Target, a response regulator from Paenibacillus: MIKAYLLDANERDIKHLAQLLGLIGGISVIGKSTHPFDVIKSVGLLQPDVLFLDVQLPGMQGLIVAEQVREQYPAVQIVVVTESKNYALWAFDQQMVDYVLKPFDQVRLKQAMQRLRARLSIKGS

Starting antibody Fv: VH: QVQLVQSGAEVKKPGASVKVSCKASGYTFLFWYINWMRQAPGQGLEWMGWIDPVNGRTTYADKFQGRVTFTLDTSISTAYMELSRLRSDDTAVYYCAREDSEKASGTFAYWGQGTLVTVSS VL: DVVMTQSPLSLPVTLGQPASISCRSSQSLLSYGGFNVLHWYLQKPGQSPQLLIYLASNRYSGVPDRFSGSGSGTDFTLKISRVEAEDVGVYYCMQSIVDPDTFGQGTKLEIK

The site spanned helices, a strand and nearby loops. The light chain met the target helix running from E11 to L23, along with target P103 and F104. The heavy chain covered target I30 and L46 and formed salt bridges with target K32 and D38. Numbering is sequential along each chain and follows no antibody scheme.

All structures and binding effects described here were computed; none was measured. Each mutant was built on the current lead, initially the starting Fv.

## Mutant 1: light-chain 99

Against the current lead, light-chain D99E was predicted to lose heavily on binding. The aspartate had formed a salt bridge with target K15 while lying near the like-charged target E11. An extra methylene may have upset that balance, but the mutant could not be placed reliably on the target.

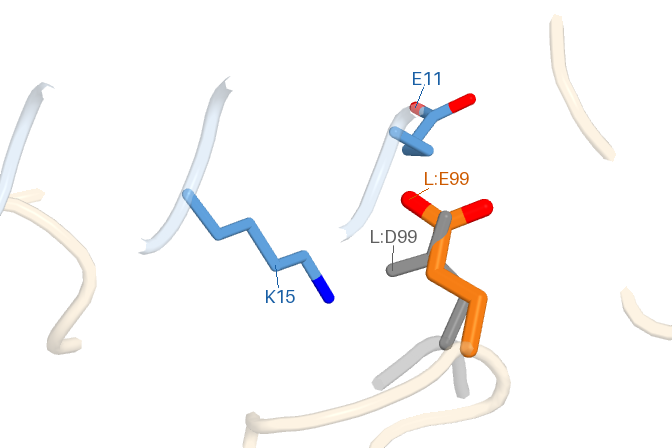
Light-chain D99E beside target E11 and K15, with the old side chain gray, the new one orange and target residues blue. Each close-up shows one of several predicted models, with close polar atoms joined by dashes; the text goes by what most predictions agree on, which may be fewer bonds.

## Mutant 2: light-chain 33 and 35

Predicted affinity following light-chain G33L+F35S turned out far lower. Light-chain G33 had grazed target F104 and D105, while F35 lay against target Q19, L20 and L23. No dependable complex emerged. Serine may have uncovered the target leucines, or the replacement for glycine may have crowded the loop.

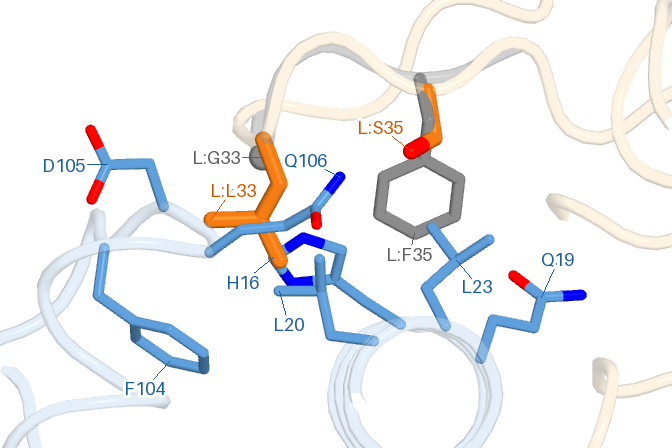
Light-chain G33L+F35S, overlaid on the earlier pose, near target L20, L23, F104 and D105.

## Mutant 3: heavy-chain 55 and 57

When the binder took on heavy-chain N55R+R57Q, its modelled engagement was severely impaired. Both original residues had held target D38, asparagine by a hydrogen bond and arginine by a salt bridge, and the arginine also rested on target H35. The new geometry was uncertain, but relocating the positive charge apparently did not compensate.

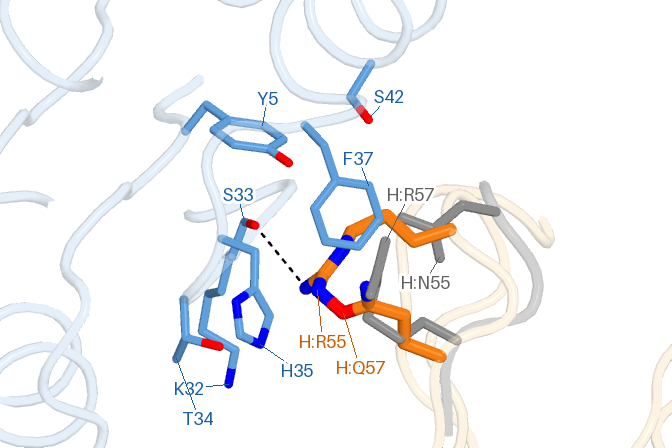
Heavy-chain N55R+R57Q near target K32, H35 and S42.

## Mutant 4: light-chain 35 and 98

Light-chain F35I+V98G raised predicted affinity, and this mutant became the current lead. Isoleucine kept contact with target L20 and L23 but relinquished Q19. Glycine exchanged valine's contact with target R12 for a backbone hydrogen bond to target K15, and light-chain S31 gained a hydrogen bond to target H16. A more pliable backbone may have helped, although neither mutation was tested alone.

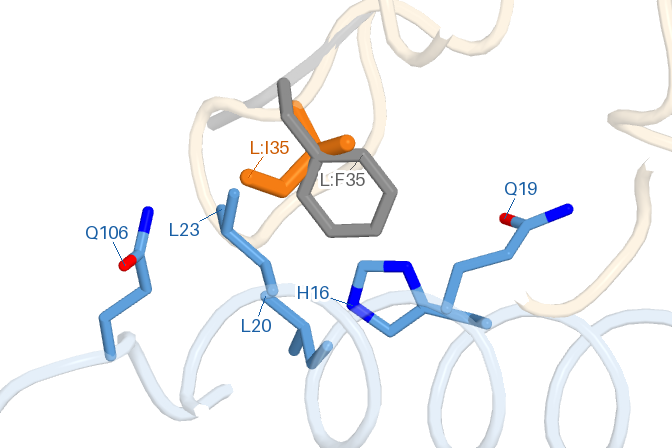
Light-chain F35I beside target Q19, L20 and L23.

## Mutant 5: light-chain 33

Against the current lead, light-chain G33D lost by a wide margin in predicted binding. Where glycine had only brushed the surface, aspartate hydrogen-bonded to target H16 and pressed against target L20 and D105. Light-chain S31, however, lost its hold on that histidine. This loss, together with two acidic side chains side by side, probably outweighed the added contacts.

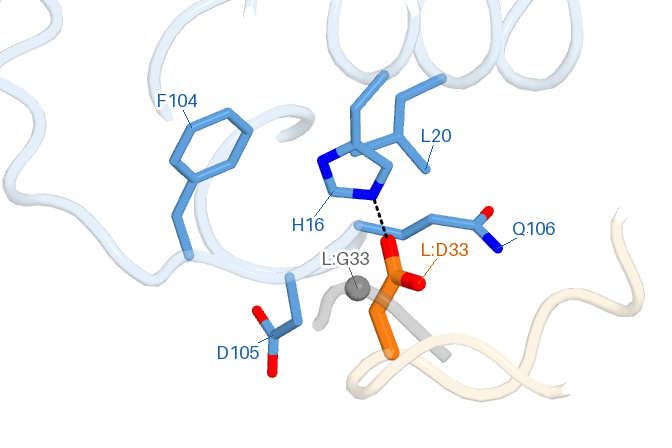
Light-chain G33D among target H16, L20 and D105.

## Mutant 6: heavy-chain 31 and 57

Computed affinity following heavy-chain F31Y+R57K fell sharply, with no trustworthy binding geometry. The phenylalanine had covered target I30 and L46, a nonpolar patch that might resist a hydroxyl. Lysine retained arginine's charge but lacked its flat guanidinium group, which may have suited target H35 and D38.

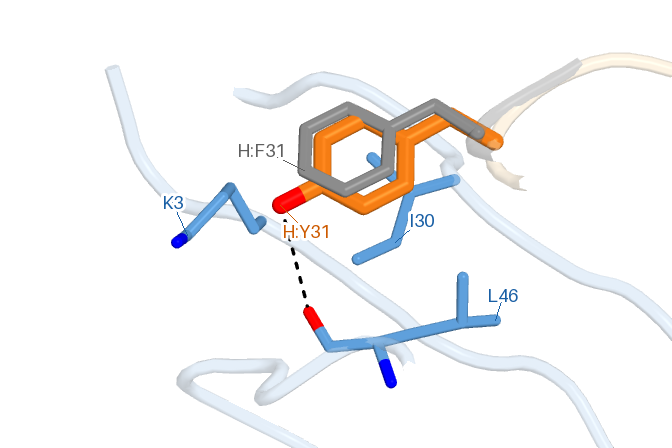
Heavy-chain F31Y beside target K3, I30 and L46.

## Mutant 7: heavy-chain 31 and light-chain 37

With heavy-chain F31Y + light-chain V37Y, engagement was expected to be greatly impaired. Tyrosines replaced both the phenylalanine on target I30 and L46 and the compact valine on target Q19. Their new contacts could not be established, so crowding near target Q19 remained only one possible cause.

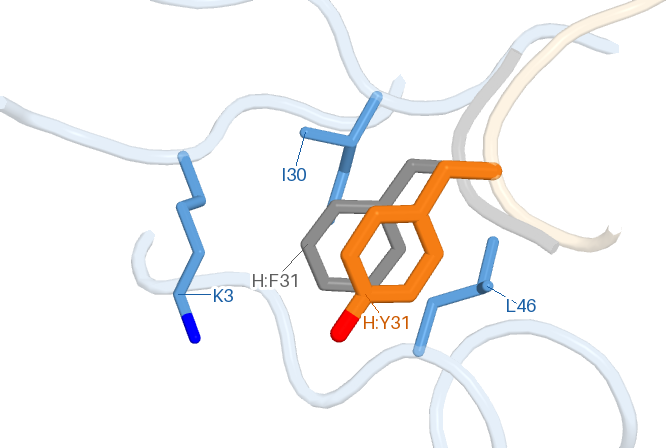
Heavy-chain F31Y with target K3, I30 and L46.

## Mutant 8: heavy-chain 31 and 57

Heavy-chain F31Y+R57Q greatly lowered predicted affinity and left the binding mode unresolved. Neutral glutamine could not reproduce the salt bridge to target D38. Heavy-chain F31Y had now appeared in three large losses, casting suspicion on its fit against target I30 and L46, but always alongside another mutation.

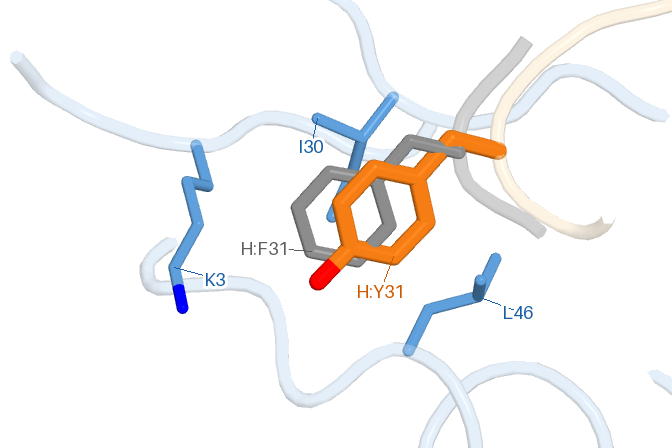
Target K3, I30 and L46 around heavy-chain F31Y.

## Mutant 9: heavy-chain 31 and light-chain 99

Against the current lead, heavy-chain F31W + light-chain D99G roughly tied on predicted binding and was not retained. Tryptophan kept target I30 and L46 and reached K3, while heavy-chain W32 gained a hydrogen bond to the target V29 backbone. Glycine replaced the salt bridge to target K15 with a backbone hydrogen bond and removed the like charge near target E11. Gains and losses may have cancelled.

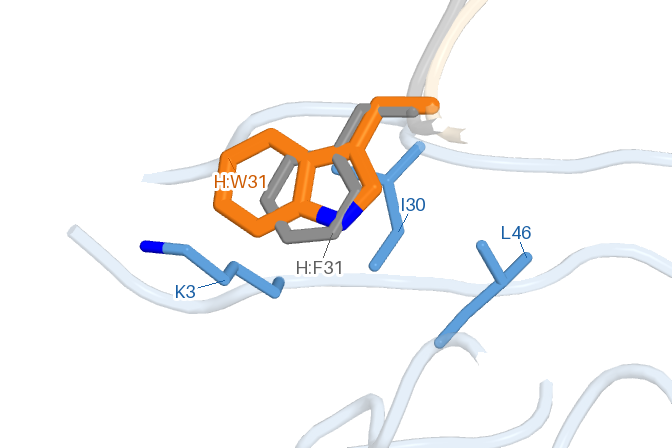
Heavy-chain F31W beside target K3, I30 and L46.

## Mutant 10: heavy-chain 52 and 55

Modelled affinity following heavy-chain D52Y+N55Y turned out much lower. In the current lead, these positions only skimmed target K32 and D38, respectively. Such light contact did not necessarily leave room for two aromatic rings, although no reliable structure was available to confirm crowding.

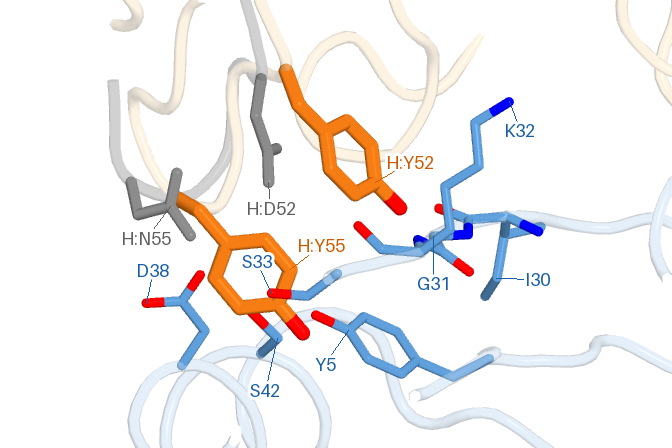
Heavy-chain D52Y+N55Y, overlaid on the earlier pose, near target K32, D38 and S42.

## Mutant 11: light-chain 35 and 37

When the binder took on light-chain I35F+V37P, its predicted engagement was enhanced, making this the current lead, with light-chain V98G retained. The restored phenylalanine spread beyond target L20 and L23 to H16 and Q19, while proline touched Q19 more lightly than valine had.

Light-chain Q27 gained a hydrogen bond to target R12 and light-chain D99 settled against target E11, though light-chain S31 lost its packing against target H16. Broader aromatic coverage, a stiffer loop or both could have accounted for the gain.

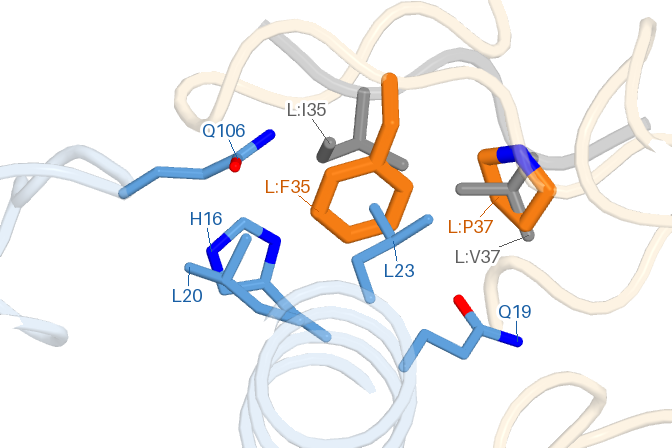
Light-chain I35F+V37P beside target H16, Q19, L20 and L23.

## Mutant 12: heavy-chain 31 and light-chain 32

Heavy-chain F31V + light-chain Y32A lowered computed affinity steeply. Valine kept target I30 but lost L46, and alanine scarcely reached target H16, P103 and F104, which tyrosine had covered. Light-chain Q27 and S31 also lost their hydrogen bonds. A new bond from the light-chain G33 backbone to target H16 apparently could not offset these losses.

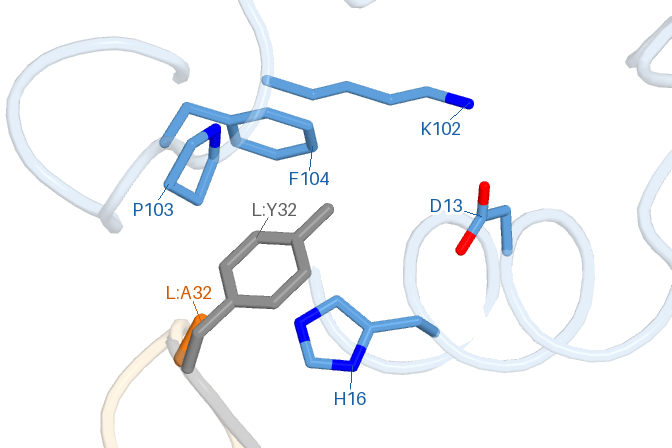
Light-chain Y32A beside target H16, P103 and F104.

## Mutant 13: heavy-chain 57 and 102

Against the current lead, heavy-chain R57Q+E102R was predicted to bind far more weakly. It removed the salt-bridge partner of target D38 and reversed the charge of the residue lying against target M1. No credible complex resulted. The missing salt bridge was a recurring suspect, but the two effects could not be separated.

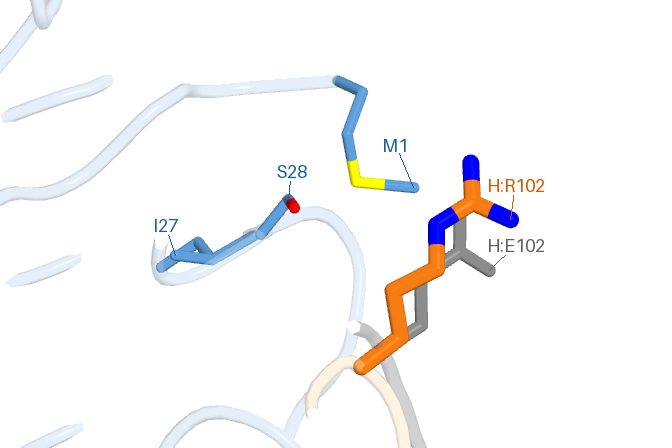
Heavy-chain E102R, overlaid on the earlier pose, near target M1, I27 and S28.

## Mutant 14: heavy-chain 105

Predicted affinity following heavy-chain S105Q turned out higher, and the mutant became the current lead. Serine had made only glancing contact with target A18 and Q19. Glutamine hydrogen-bonded to the backbone of target I27 and V29 and rested against V29. Its longer reach and its amide, both donor and acceptor, probably suited this strand well enough to outweigh the loss of the bond between light-chain Q27 and target R12.

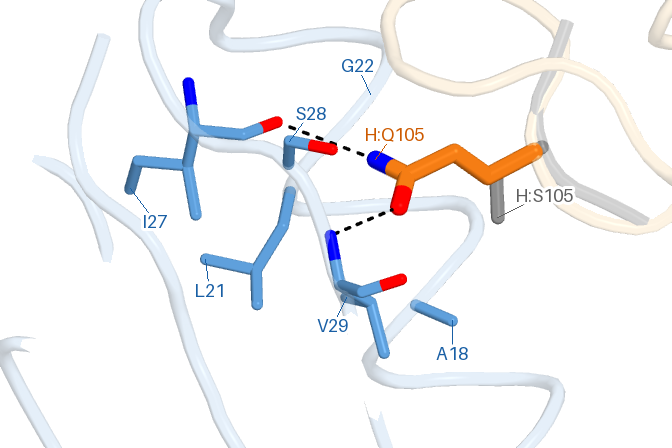
Heavy-chain S105Q near target A18, I27, S28 and V29.

## Mutant 15: heavy-chain 31

With heavy-chain F31S, modelled engagement was impaired. Phenylalanine had lain against target K3, I30 and L46, whereas serine merely brushed I30, G31 and L46. Heavy-chain Q105 also lost its bond to target I27, suggesting that the ring both covered the patch and steadied nearby contacts.

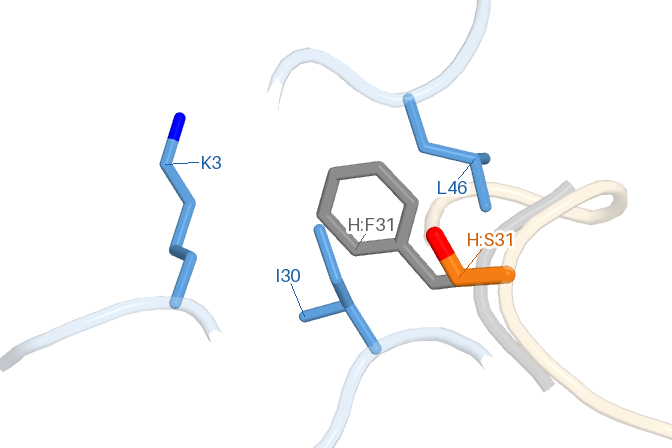
Heavy-chain F31S beside target K3, I30 and L46.

## Mutant 16: heavy-chain 32

Heavy-chain W32F left predicted affinity essentially unchanged and was not carried forward. Tryptophan had hydrogen-bonded to the target V29 backbone. Phenylalanine, lacking a side-chain donor, leaned on target I30 instead, apparently an even exchange.

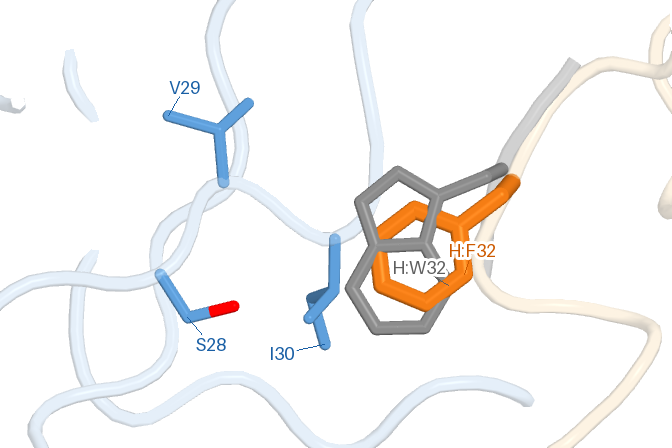
Heavy-chain W32F beside target S28, V29 and I30.

## Mutant 17: heavy-chain 31

Against the current lead, heavy-chain F31W approximately tied on computed binding, so phenylalanine stayed. Tryptophan preserved contact with target K3 and I30 but lost L46. The larger ring seemed tolerated without adding anything.

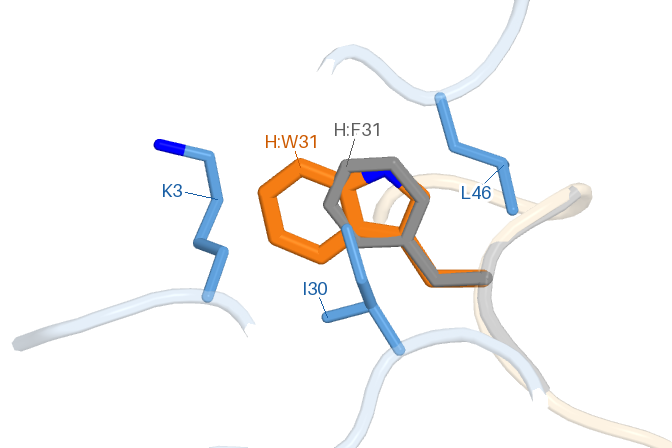
Heavy-chain F31W with target K3, I30 and L46.

## The resulting interface

The best design carried light-chain V37P+V98G and heavy-chain S105Q. It was predicted to bind far better than the starting Fv, with a confidently modelled interface.

Final sequence: VH: QVQLVQSGAEVKKPGASVKVSCKASGYTFLFWYINWMRQAPGQGLEWMGWIDPVNGRTTYADKFQGRVTFTLDTSISTAYMELSRLRSDDTAVYYCAREDSEKAQGTFAYWGQGTLVTVSS VL: DVVMTQSPLSLPVTLGQPASISCRSSQSLLSYGGFNPLHWYLQKPGQSPQLLIYLASNRYSGVPDRFSGSGSGTDFTLKISRVEAEDVGVYYCMQSIGDPDTFGQGTKLEIK

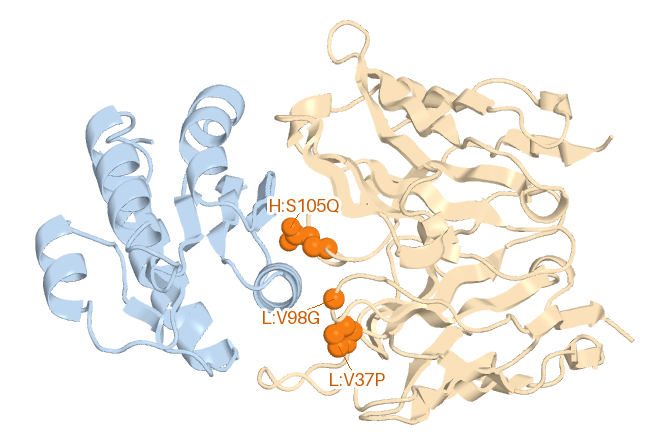
The whole final complex, target pale blue and binder pale orange, with side chains that differ from the start as orange spheres.

The predictions favored broad nonpolar coverage at three places. Heavy-chain 31 suited phenylalanine or tryptophan over the patch around target I30. Light-chain 35 suited phenylalanine or isoleucine on target L20 and L23, and light-chain 32 suited tyrosine against target H16, P103 and F104, although both light-chain preferences rested on paired mutations.

Among polar contacts, they favored glutamine at heavy-chain 105, reaching the backbone of target I27 and V29. The best design also kept heavy-chain N55 and R57 on target D38, heavy-chain E99 on target K32, light-chain S31 on target H16, and light-chain D99 and D101 on target K15. Light-chain P37 and G98 accompanied gains, possibly by shaping their loops.

The predictions argued directly against aspartate at light-chain 33, glutamate at light-chain 99 and serine at heavy-chain 31. On the weaker evidence of paired mutations, they also discouraged replacing heavy-chain R57 or introducing tyrosine at heavy-chain 31, 52 or 55 or at light-chain 37.